# Fitting a nanobody to nucleoid-associated protein NMS_2522

The surface this nanobody covers is largely nonpolar, a set of helices and loops rich in methionine. It belongs to the nucleoid-associated protein NMS_2522 from Flavobacteriaceae. All structures and binding outcomes here come from computation, and none has been measured.

Target sequence: MLGDMMGMMGKLKETQQKVEDTKKRMSTVLIDEKSSDGLINITVTADRQIKTIEIADELLEDKEQLEDYLILNLNKALNRASEIYDKEVAAVASEGMPNIPGMDMFK

Starting nanobody: EVQLVESGGGLVQPGGSLTLSCAASGSLDNAVFLAWYRQAPGKKRELVAGILIGDVIKYMDSVKGRFTISRDNAKNSVYLQMNSLRAEDTAVYYCTALIADDEGDEVNLYWGQGTLVTVSS

A model of the two together, with the target as the first chain:
């Protein structure tokens, strides 16, 4: 345990490590994005790796429709992943910051 | 002591773009927070965009998607790219840096002099 001798740079270094650890943990956070009709289900990690794509046989009969579903639902899944990633990482980074005018706006 | 000097402000029409630059007289390597604030007439100074520890970037809601903050430590510089400007973006913009000393005992907050951005049709 570090006492008062740690100093500001030590606290900032700890926060940087916590940010990096949080970024690594995002590879284990799973997000499922399913189309409203259930014909496609996409699973990604919060660090934007695609894990699975499940496609109903109905979509395989129309190439153009399949492509449209993929574009829409992949972008939705990756956007949700980015939102979760950014929120989790920003929360850790903000927690470690000194009091600065206006910082509450970023929490 | 570090001095911050902003440039790039000016008069621009709605929908236009400007790039603000902030040159630091010293190293930004130990900077733990780099930011742009703005102050419109009769309003409080508000935080527009910041680069936090761990290179985490955050924007105020009203500028997200339109403004991009960046840094170049080799040039000791911070930038704000402002696109799709609106009349409500009219303000004096200030560069800000929170820099830890080499010993790590203190952090110091530095402000630039400000550069005026006027968005008017």
């Amino acid at each position: 345990m570090l006492g008062d001798m740690m100093g500001m740079m030590g606290k900032l270094k700890e926060t940087q490590q916590k940010v990096e650890d949080t970024k690594k943990r995002m590879s284990t956070v799973l997000i499922d994005e399913k189309s409203s009709d259930g014909l496609i289900n996409i699973t990604v990690t919060a660090d934007r790796q695609i894990k699975t794509i499940e496609i109903a046989d109905e979509l395989l009969e129309d190439k153009e429709q399949l492509e449209d579903y993929l574009i829409l639902n992949l972008n939705k899944a990756l956007n949700r992943a980015s939102e979760i990633y950014d929120k989790e990482v920003a929360a850790v980074a903000s927690e470690g910051m000194p009091n600065i005018p206006g910082m509450d706006m970023f929490k | 002591e570090v001095q911050l000097v902003e440039s790039g402000g000016g008069l621009v029409q709605p929908g236009g773009s400007l790039t603000l630059s902030c040159a630091a007289s010293g190293s930004l390597d130990n900077a733990v927070f780099l930011a742009w604030y703005r102050q419109a007439p009769g309003k409080k100074r508000e935080l527009v965009a910041g680069i936090l520890i761990g290179d985490v970037i955050k924007y105020m809601d009203s500028v997200k998607g339109r403004f991009t903050i960046s840094r170049d430590n080799a040039k000791n510089s911070v930038y704000l790219q402002m696109n799709s400007l609106r009349a409500e973006d009219t303000a004096v913009y200030y560069c800000t840096a929170l820099i830890a000393d080499d010993e790590g005992d203190e952090v110091n907050l530095y402000w630039g002099q400000g550069t005026l951005v006027t968005v008017s049709s």

Residues are numbered sequentially along each chain, without an antibody numbering scheme. The nanobody meets the target through its framework and three loops, CDR1, CDR2 and CDR3. Each variant makes one replacement in the working design, the best so far, and is compared with it.

## CDR3 and the CDR2 face

Problem: What does V107L, a longer side chain in CDR3, do?

Solution: Computed binding holds level, so Val107 stays. Leucine keeps valine's contact with target Met8 and adds Pro98, while binder Lys58 loses target Ala90. The changes may offset each other.

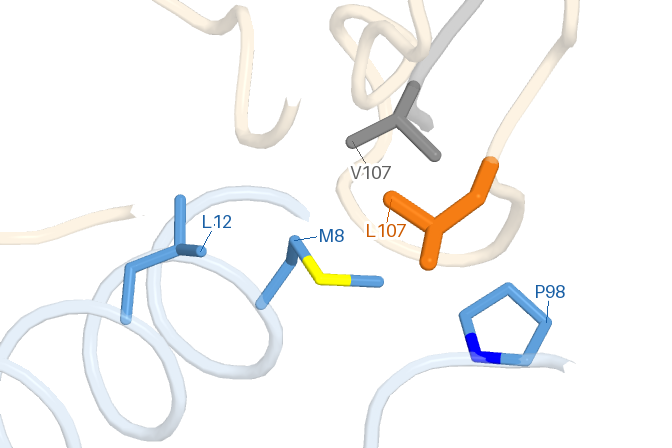
V107L, with the old side chain gray, the new one orange, and target Met8, Leu12 and Pro98 blue. Each close-up shows one of several predicted models, with close polar atoms joined by dashes; the discussion ignores those that don't recur across predictions.

Problem: How does V56S fare in CDR2?

Solution: Computed binding goes down. Binder Val56 rests against target Val89, Ala90 and Ala93, whereas the serine variant cannot be placed reliably. A small polar group probably suits this nonpolar stretch of helix poorly.

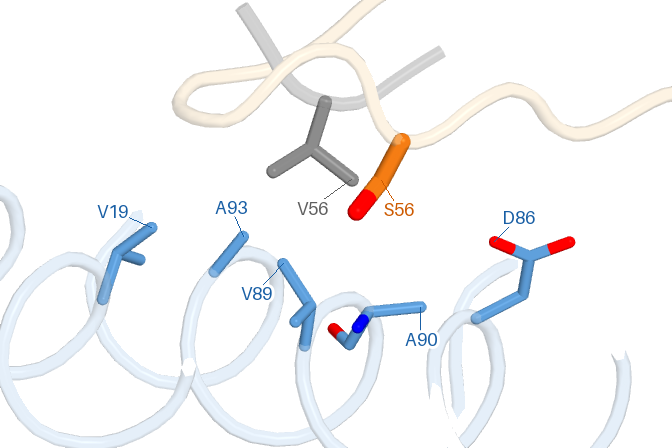
V56S beside target Val89, Ala90 and Ala93.

Problem: What follows when L52Q puts an amide in CDR2?

Solution: Down goes computed binding. Binder Leu52 lies against target Ala93, and with glutamine no dependable arrangement emerges. The amide may give up water without finding hydrogen-bond partners in return.

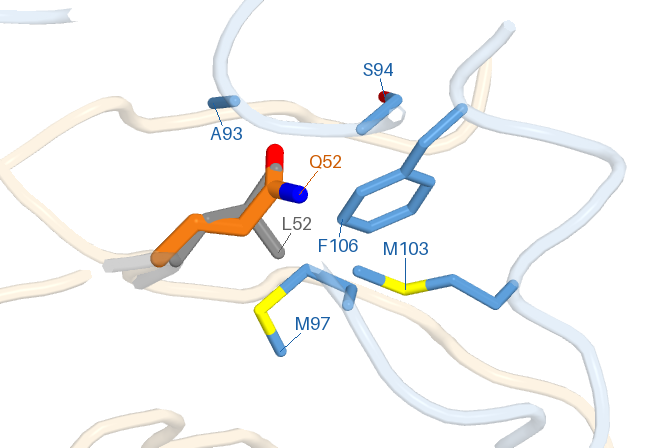
L52Q among target Ala93, Ser94, Met97, Met103 and Phe106.

Problem: And an aromatic ring there, L52Y?

Solution: Computed binding is about the same, and Leu52 remains. Tyrosine keeps target Ala93, adds Ser94, Met97 and Phe106, and hydrogen-bonds to the Phe106 backbone. The binder shifts, however: its Phe33 trades target Ile100 for Phe106, and its Tyr37 trades target Pro101 for Met105. Extra contacts need not bring a net gain.

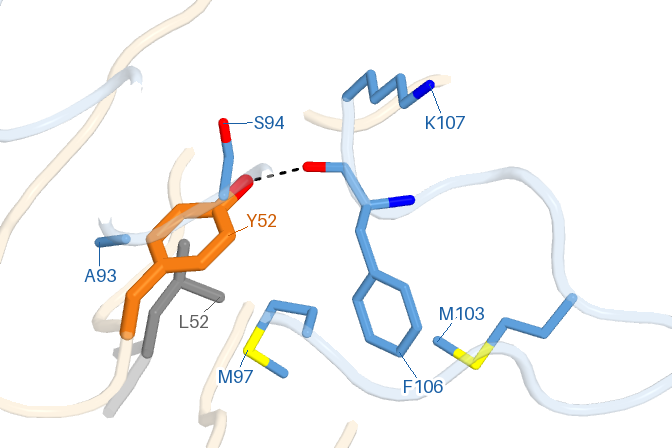
L52Y with target Ala93, Ser94, Met97 and Phe106.

Problem: What happens with L98N, a polar replacement in CDR3?

Solution: Computed binding hardly moves, so Leu98 is kept. Leucine touches target Pro98 and Ile100, asparagine only Ile100. A new hydrogen bond from binder Asp105 to the backbone of target Met8 may compensate.

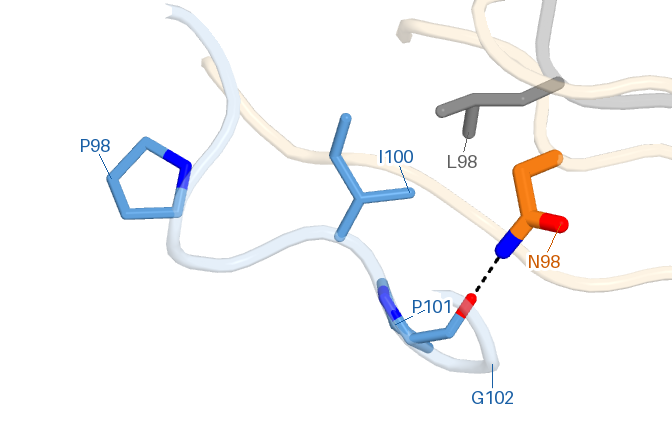
L98N near target Pro98 and Ile100.

Problem: V56T keeps valine's branched shape in CDR2. What is the result?

Solution: Computed binding goes down. Valine's fit against target Val89, Ala90 and Ala93 gives way to an uncertain placement. Threonine swaps just a methyl for a hydroxyl, which suggests that polarity is the trouble here.

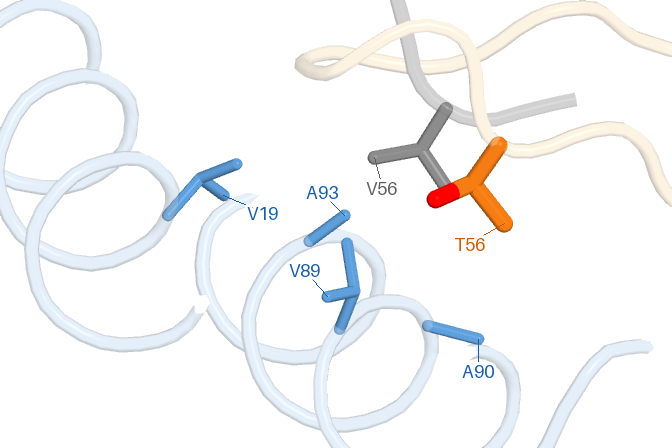
V56T facing target Val19, Val89, Ala90 and Ala93.

Problem: Does K58R, which preserves a positive charge in CDR2, matter?

Solution: Computed binding goes up, and Arg58 enters the working design. Lysine contacts target Ala90 and Phe106 and hydrogen-bonds to the latter's backbone. Arginine forms a salt bridge with target Asp86 and lies against Met105 and Phe106. The binder also shifts, bringing its Phe33 and Val56 onto target Phe106 while giving up some other contacts, so the gain cannot be assigned to any one interaction.

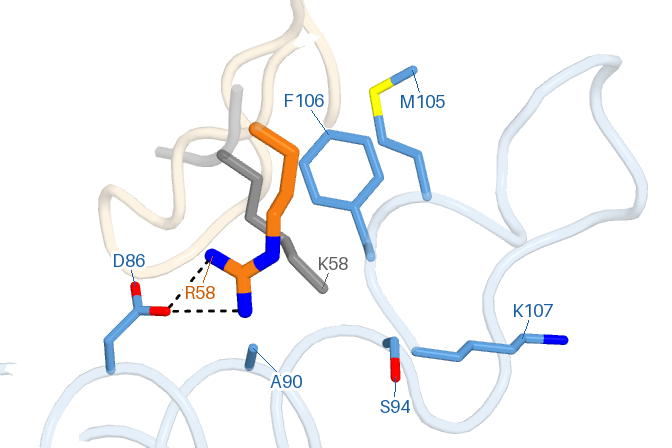
K58R with target Asp86, Ala90, Met105 and Phe106.

## Across the three loops

Problem: What does D105M, removing a charge from CDR3, bring?

Solution: It sends computed binding down. Aspartate only grazes target Met6 and Met9, and methionine only grazes Met5, so local contacts explain little. Among several changes elsewhere, binder Arg58 loses its salt bridge with target Asp86.

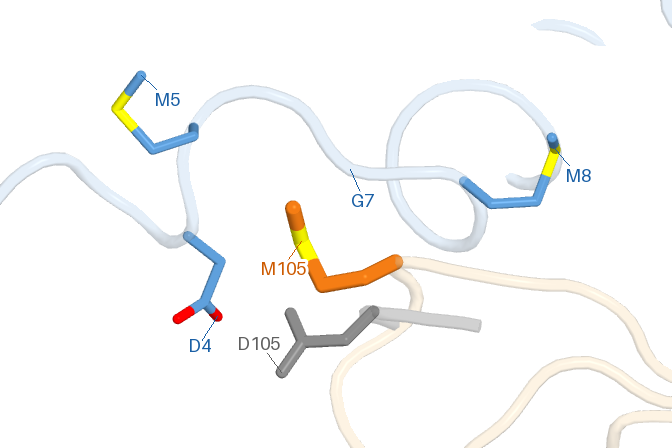
D105M near target Met5, Gly7 and Met8, with the old binder laid onto the new pose.

Problem: Suppose L52V shortens a nonpolar side chain in CDR2. What then?

Solution: Computed binding goes down sharply. Binder Leu52 now contacts target Ala93, Ser94, Met97, Met103 and Phe106, while the valine variant has no trustworthy placement. Taken with glutamine and tyrosine, this suggests a need for both reach and nonpolar surface.

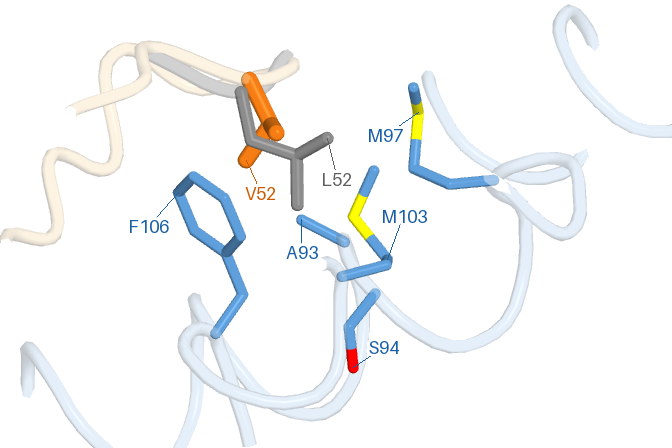
L52V amid target Ala93, Ser94, Met97, Met103 and Phe106.

Problem: How does CDR1 respond to the bulk of V32W?

Solution: Computed binding stays level, and Val32 is retained. Valine touches target Leu12, to which tryptophan adds Met8, Lys11, Thr15, Gly96 and Met97. The binder shifts, and its Arg58 exchanges the salt bridge with target Asp86 for a backbone hydrogen bond. Such rearrangements may cancel the wider coverage.

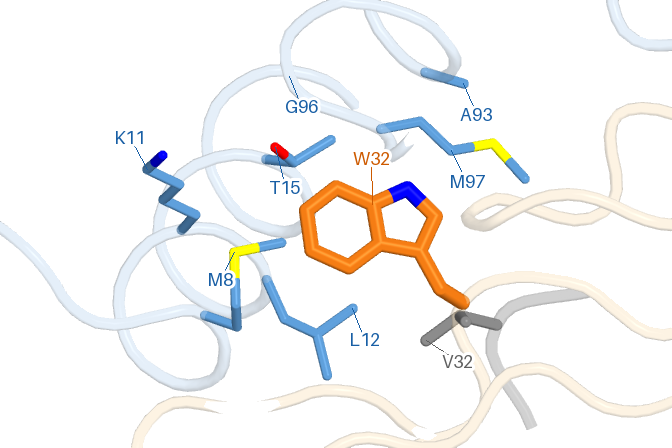
V32W with target Met8, Lys11, Leu12, Thr15 and Met97.

Problem: What is the effect of I51H in CDR2?

Solution: There is no real change in computed binding, and Ile51 stays. Both side chains merely brush target Phe106, so little seems to be at stake.

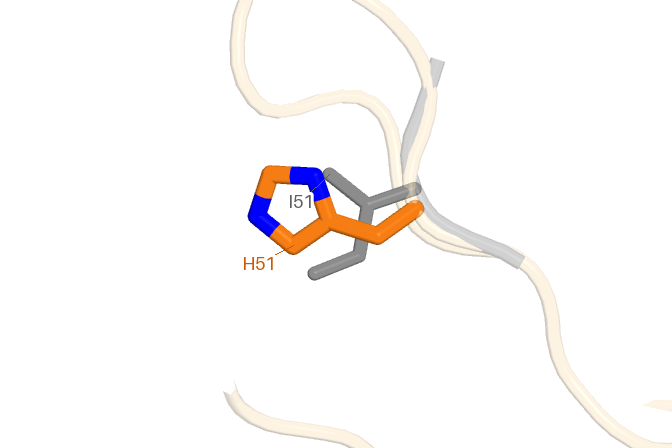
I51H, with no target residue close enough to draw.

Problem: G104R gives a CDR3 glycine a long, charged side chain. What happens?

Solution: Computed binding goes up, and Arg104 is carried forward. Glycine skims target Met9, and arginine makes no lasting target contact, yet binder Ala100, Asp102 and Asp105 all settle against Met9. The benefit is probably indirect, perhaps because replacing flexible glycine favors a different loop shape.

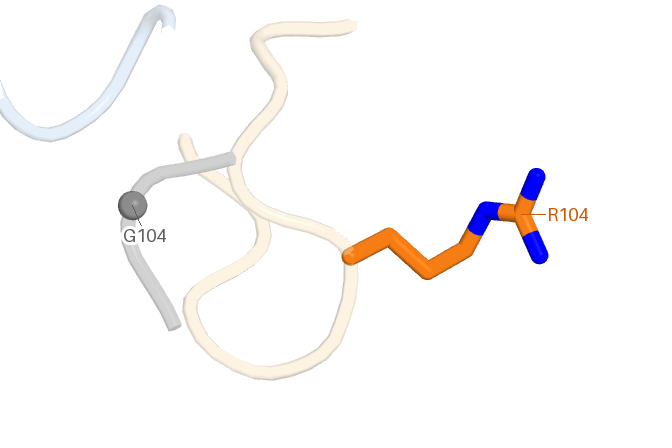
G104R, with the old binder laid onto the new pose and no target residue near enough to draw.

## CDR1, CDR2 and the target's C-terminal region

Problem: What comes of F33M, trading a CDR1 ring for a flexible chain?

Solution: Computed binding goes down. Binder Phe33 spans target Ile100, Met103 and Phe106, but methionine keeps only Ile100. Binder Leu52 also loses target Met103, and binder Val56 loses target Phe106, so the ring may organize this whole cluster.

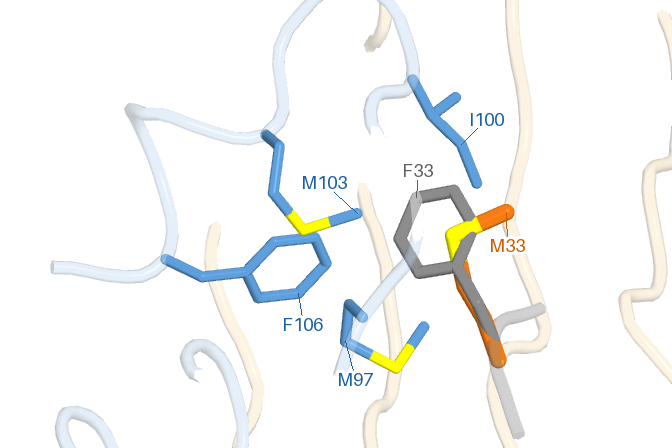
F33M beside target Ile100, Met103 and Phe106.

Problem: Where does V56I, one carbon more in CDR2, lead?

Solution: Computed binding is essentially unchanged, leaving Val56 in place. Both residues contact target Val89, Ala90 and Phe106. Alongside serine and threonine, this suggests that nonpolar character matters more here than exact size.

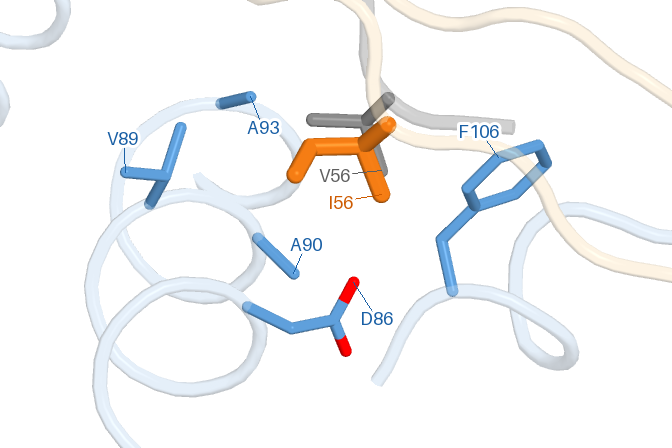
V56I against target Val89, Ala90 and Phe106.

Problem: What if Y59S removes a ring from CDR2?

Solution: Computed binding holds steady, and Tyr59 remains. Either residue has only a glancing contact with target Met105, so this ring apparently adds little to the interface.

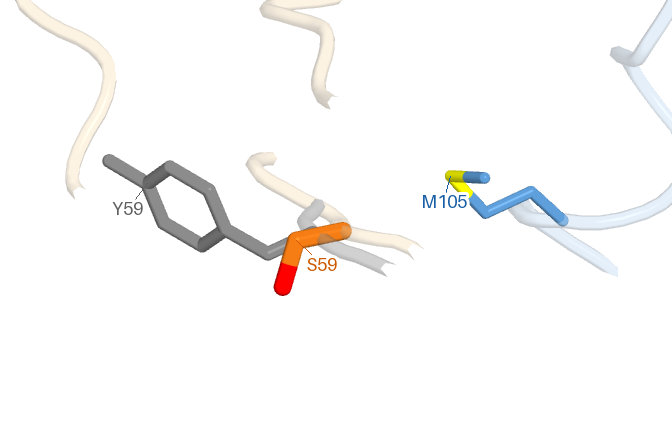
Y59S near target Met105.

Problem: How does a compact, branched side chain in CDR1, F33V, compare?

Solution: With valine, computed binding goes down. It keeps target Met103 and gains Met105, but loses Ile100 and Phe106. The binder shifts, and its Tyr37 moves a hydrogen bond from the backbone of target Pro101 to that of Asp104. As with methionine, being nonpolar seems insufficient without the broad ring.

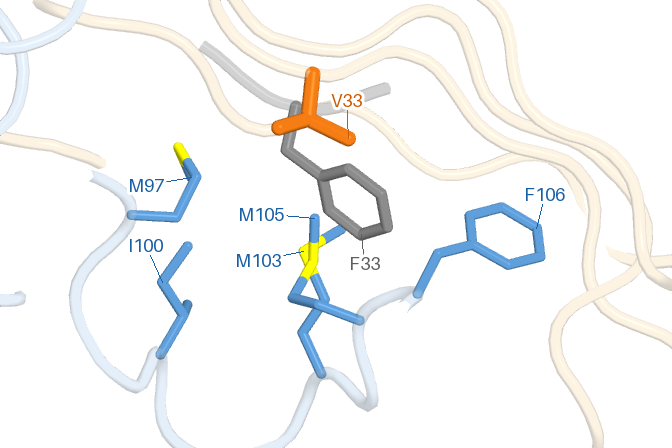
F33V with target Ile100, Met103, Met105 and Phe106.

Problem: R58V makes a CDR2 side chain short and neutral. What follows?

Solution: Computed binding goes up, and Val58 joins the working design. Valine keeps target Phe106 while giving up Met105 and the Asp86 salt bridge, which is evidently dispensable. Binder Leu47 gains target Phe106 and binder Ile53 gains target Leu12 and Thr15, although some other contacts go. The smaller side chain may let its neighbors seat better.

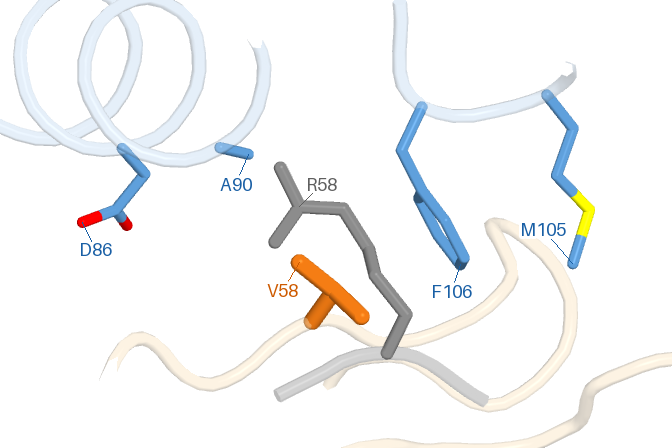
R58V with target Asp86, Met105 and Phe106.

## CDR3 and the target's N-terminal region

Problem: What does the longer side chain of A100M do in CDR3?

Solution: Computed binding goes down a long way. Alanine touches target Met9, and methionine adds Leu12. Binder Asp102 even gains a salt bridge with target Lys13, but binder Asp105 loses target Gly7 and its hydrogen bond to the Met8 backbone. The added bulk may push the loop out of position.

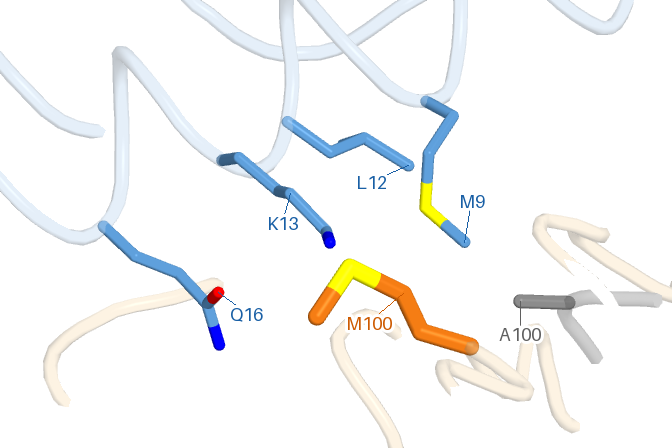
A100M near target Met9, Leu12 and Lys13.

Problem: And D105W, placing an aromatic side chain in the same loop?

Solution: Computed binding goes steeply down. Binder Asp105 now rests on target Gly7 and Met8 and hydrogen-bonds to the backbone of Met8 and Met9. Tryptophan touches only target Met6, and binder Leu98 and Val107 lose contacts too. A carboxylate can accept hydrogen bonds from backbone amides at the start of a helix, and losing that ability is a likely cause.

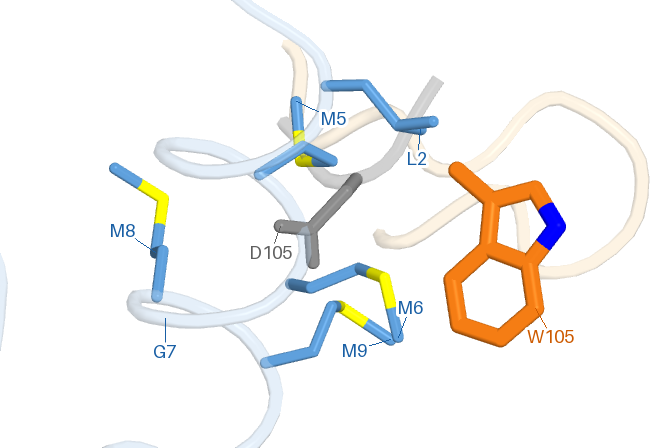
D105W beside target Met6, Gly7, Met8 and Met9.

## The whole interface

The best design overall is the working design after R58V. It differs from the start by K58V/G104R, and its computed binding is far higher, with a moderately confident predicted interface.

Final nanobody: EVQLVESGGGLVQPGGSLTLSCAASGSLDNAVFLAWYRQAPGKKRELVAGILIGDVIVYMDSVKGRFTISRDNAKNSVYLQMNSLRAEDTAVYYCTALIADDERDEVNLYWGQGTLVTVSS

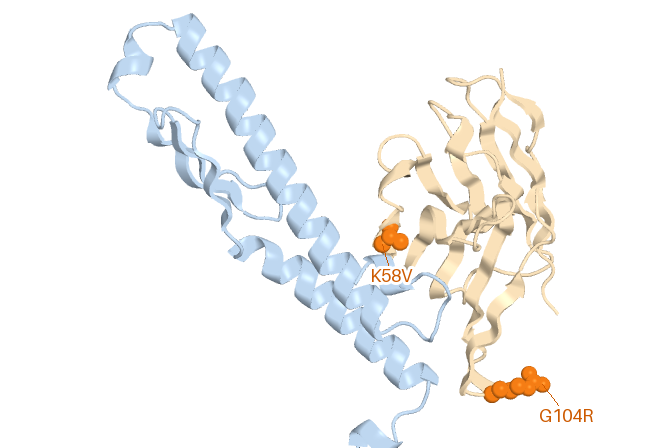
The final complex, with the target pale blue, the binder pale orange, and the K58V/G104R side chains as orange spheres.

The predictions favor a broad nonpolar face on the binder. Position 33 prefers an aromatic ring against target Met97, Ile100 and Met103. Position 52 needs the reach of leucine or tyrosine near target Ala93, and position 56 takes valine or isoleucine beside target Val89 and Ala90. At 58, next to target Phe106, valine does best of those tried. Binder Tyr37, Leu47, Ile53, Gly54 and Met60 also contact the target, though their preferences are untested.

In CDR3, the predictions favor small Ala100, arginine over glycine at 104, and Asp105 to hydrogen-bond with the backbone of target Met8 and Met9. They argue against glutamine or valine at binder position 52, hydroxyl groups at 56, losing the ring at 33, and bulky nonpolar side chains at 100 or 105.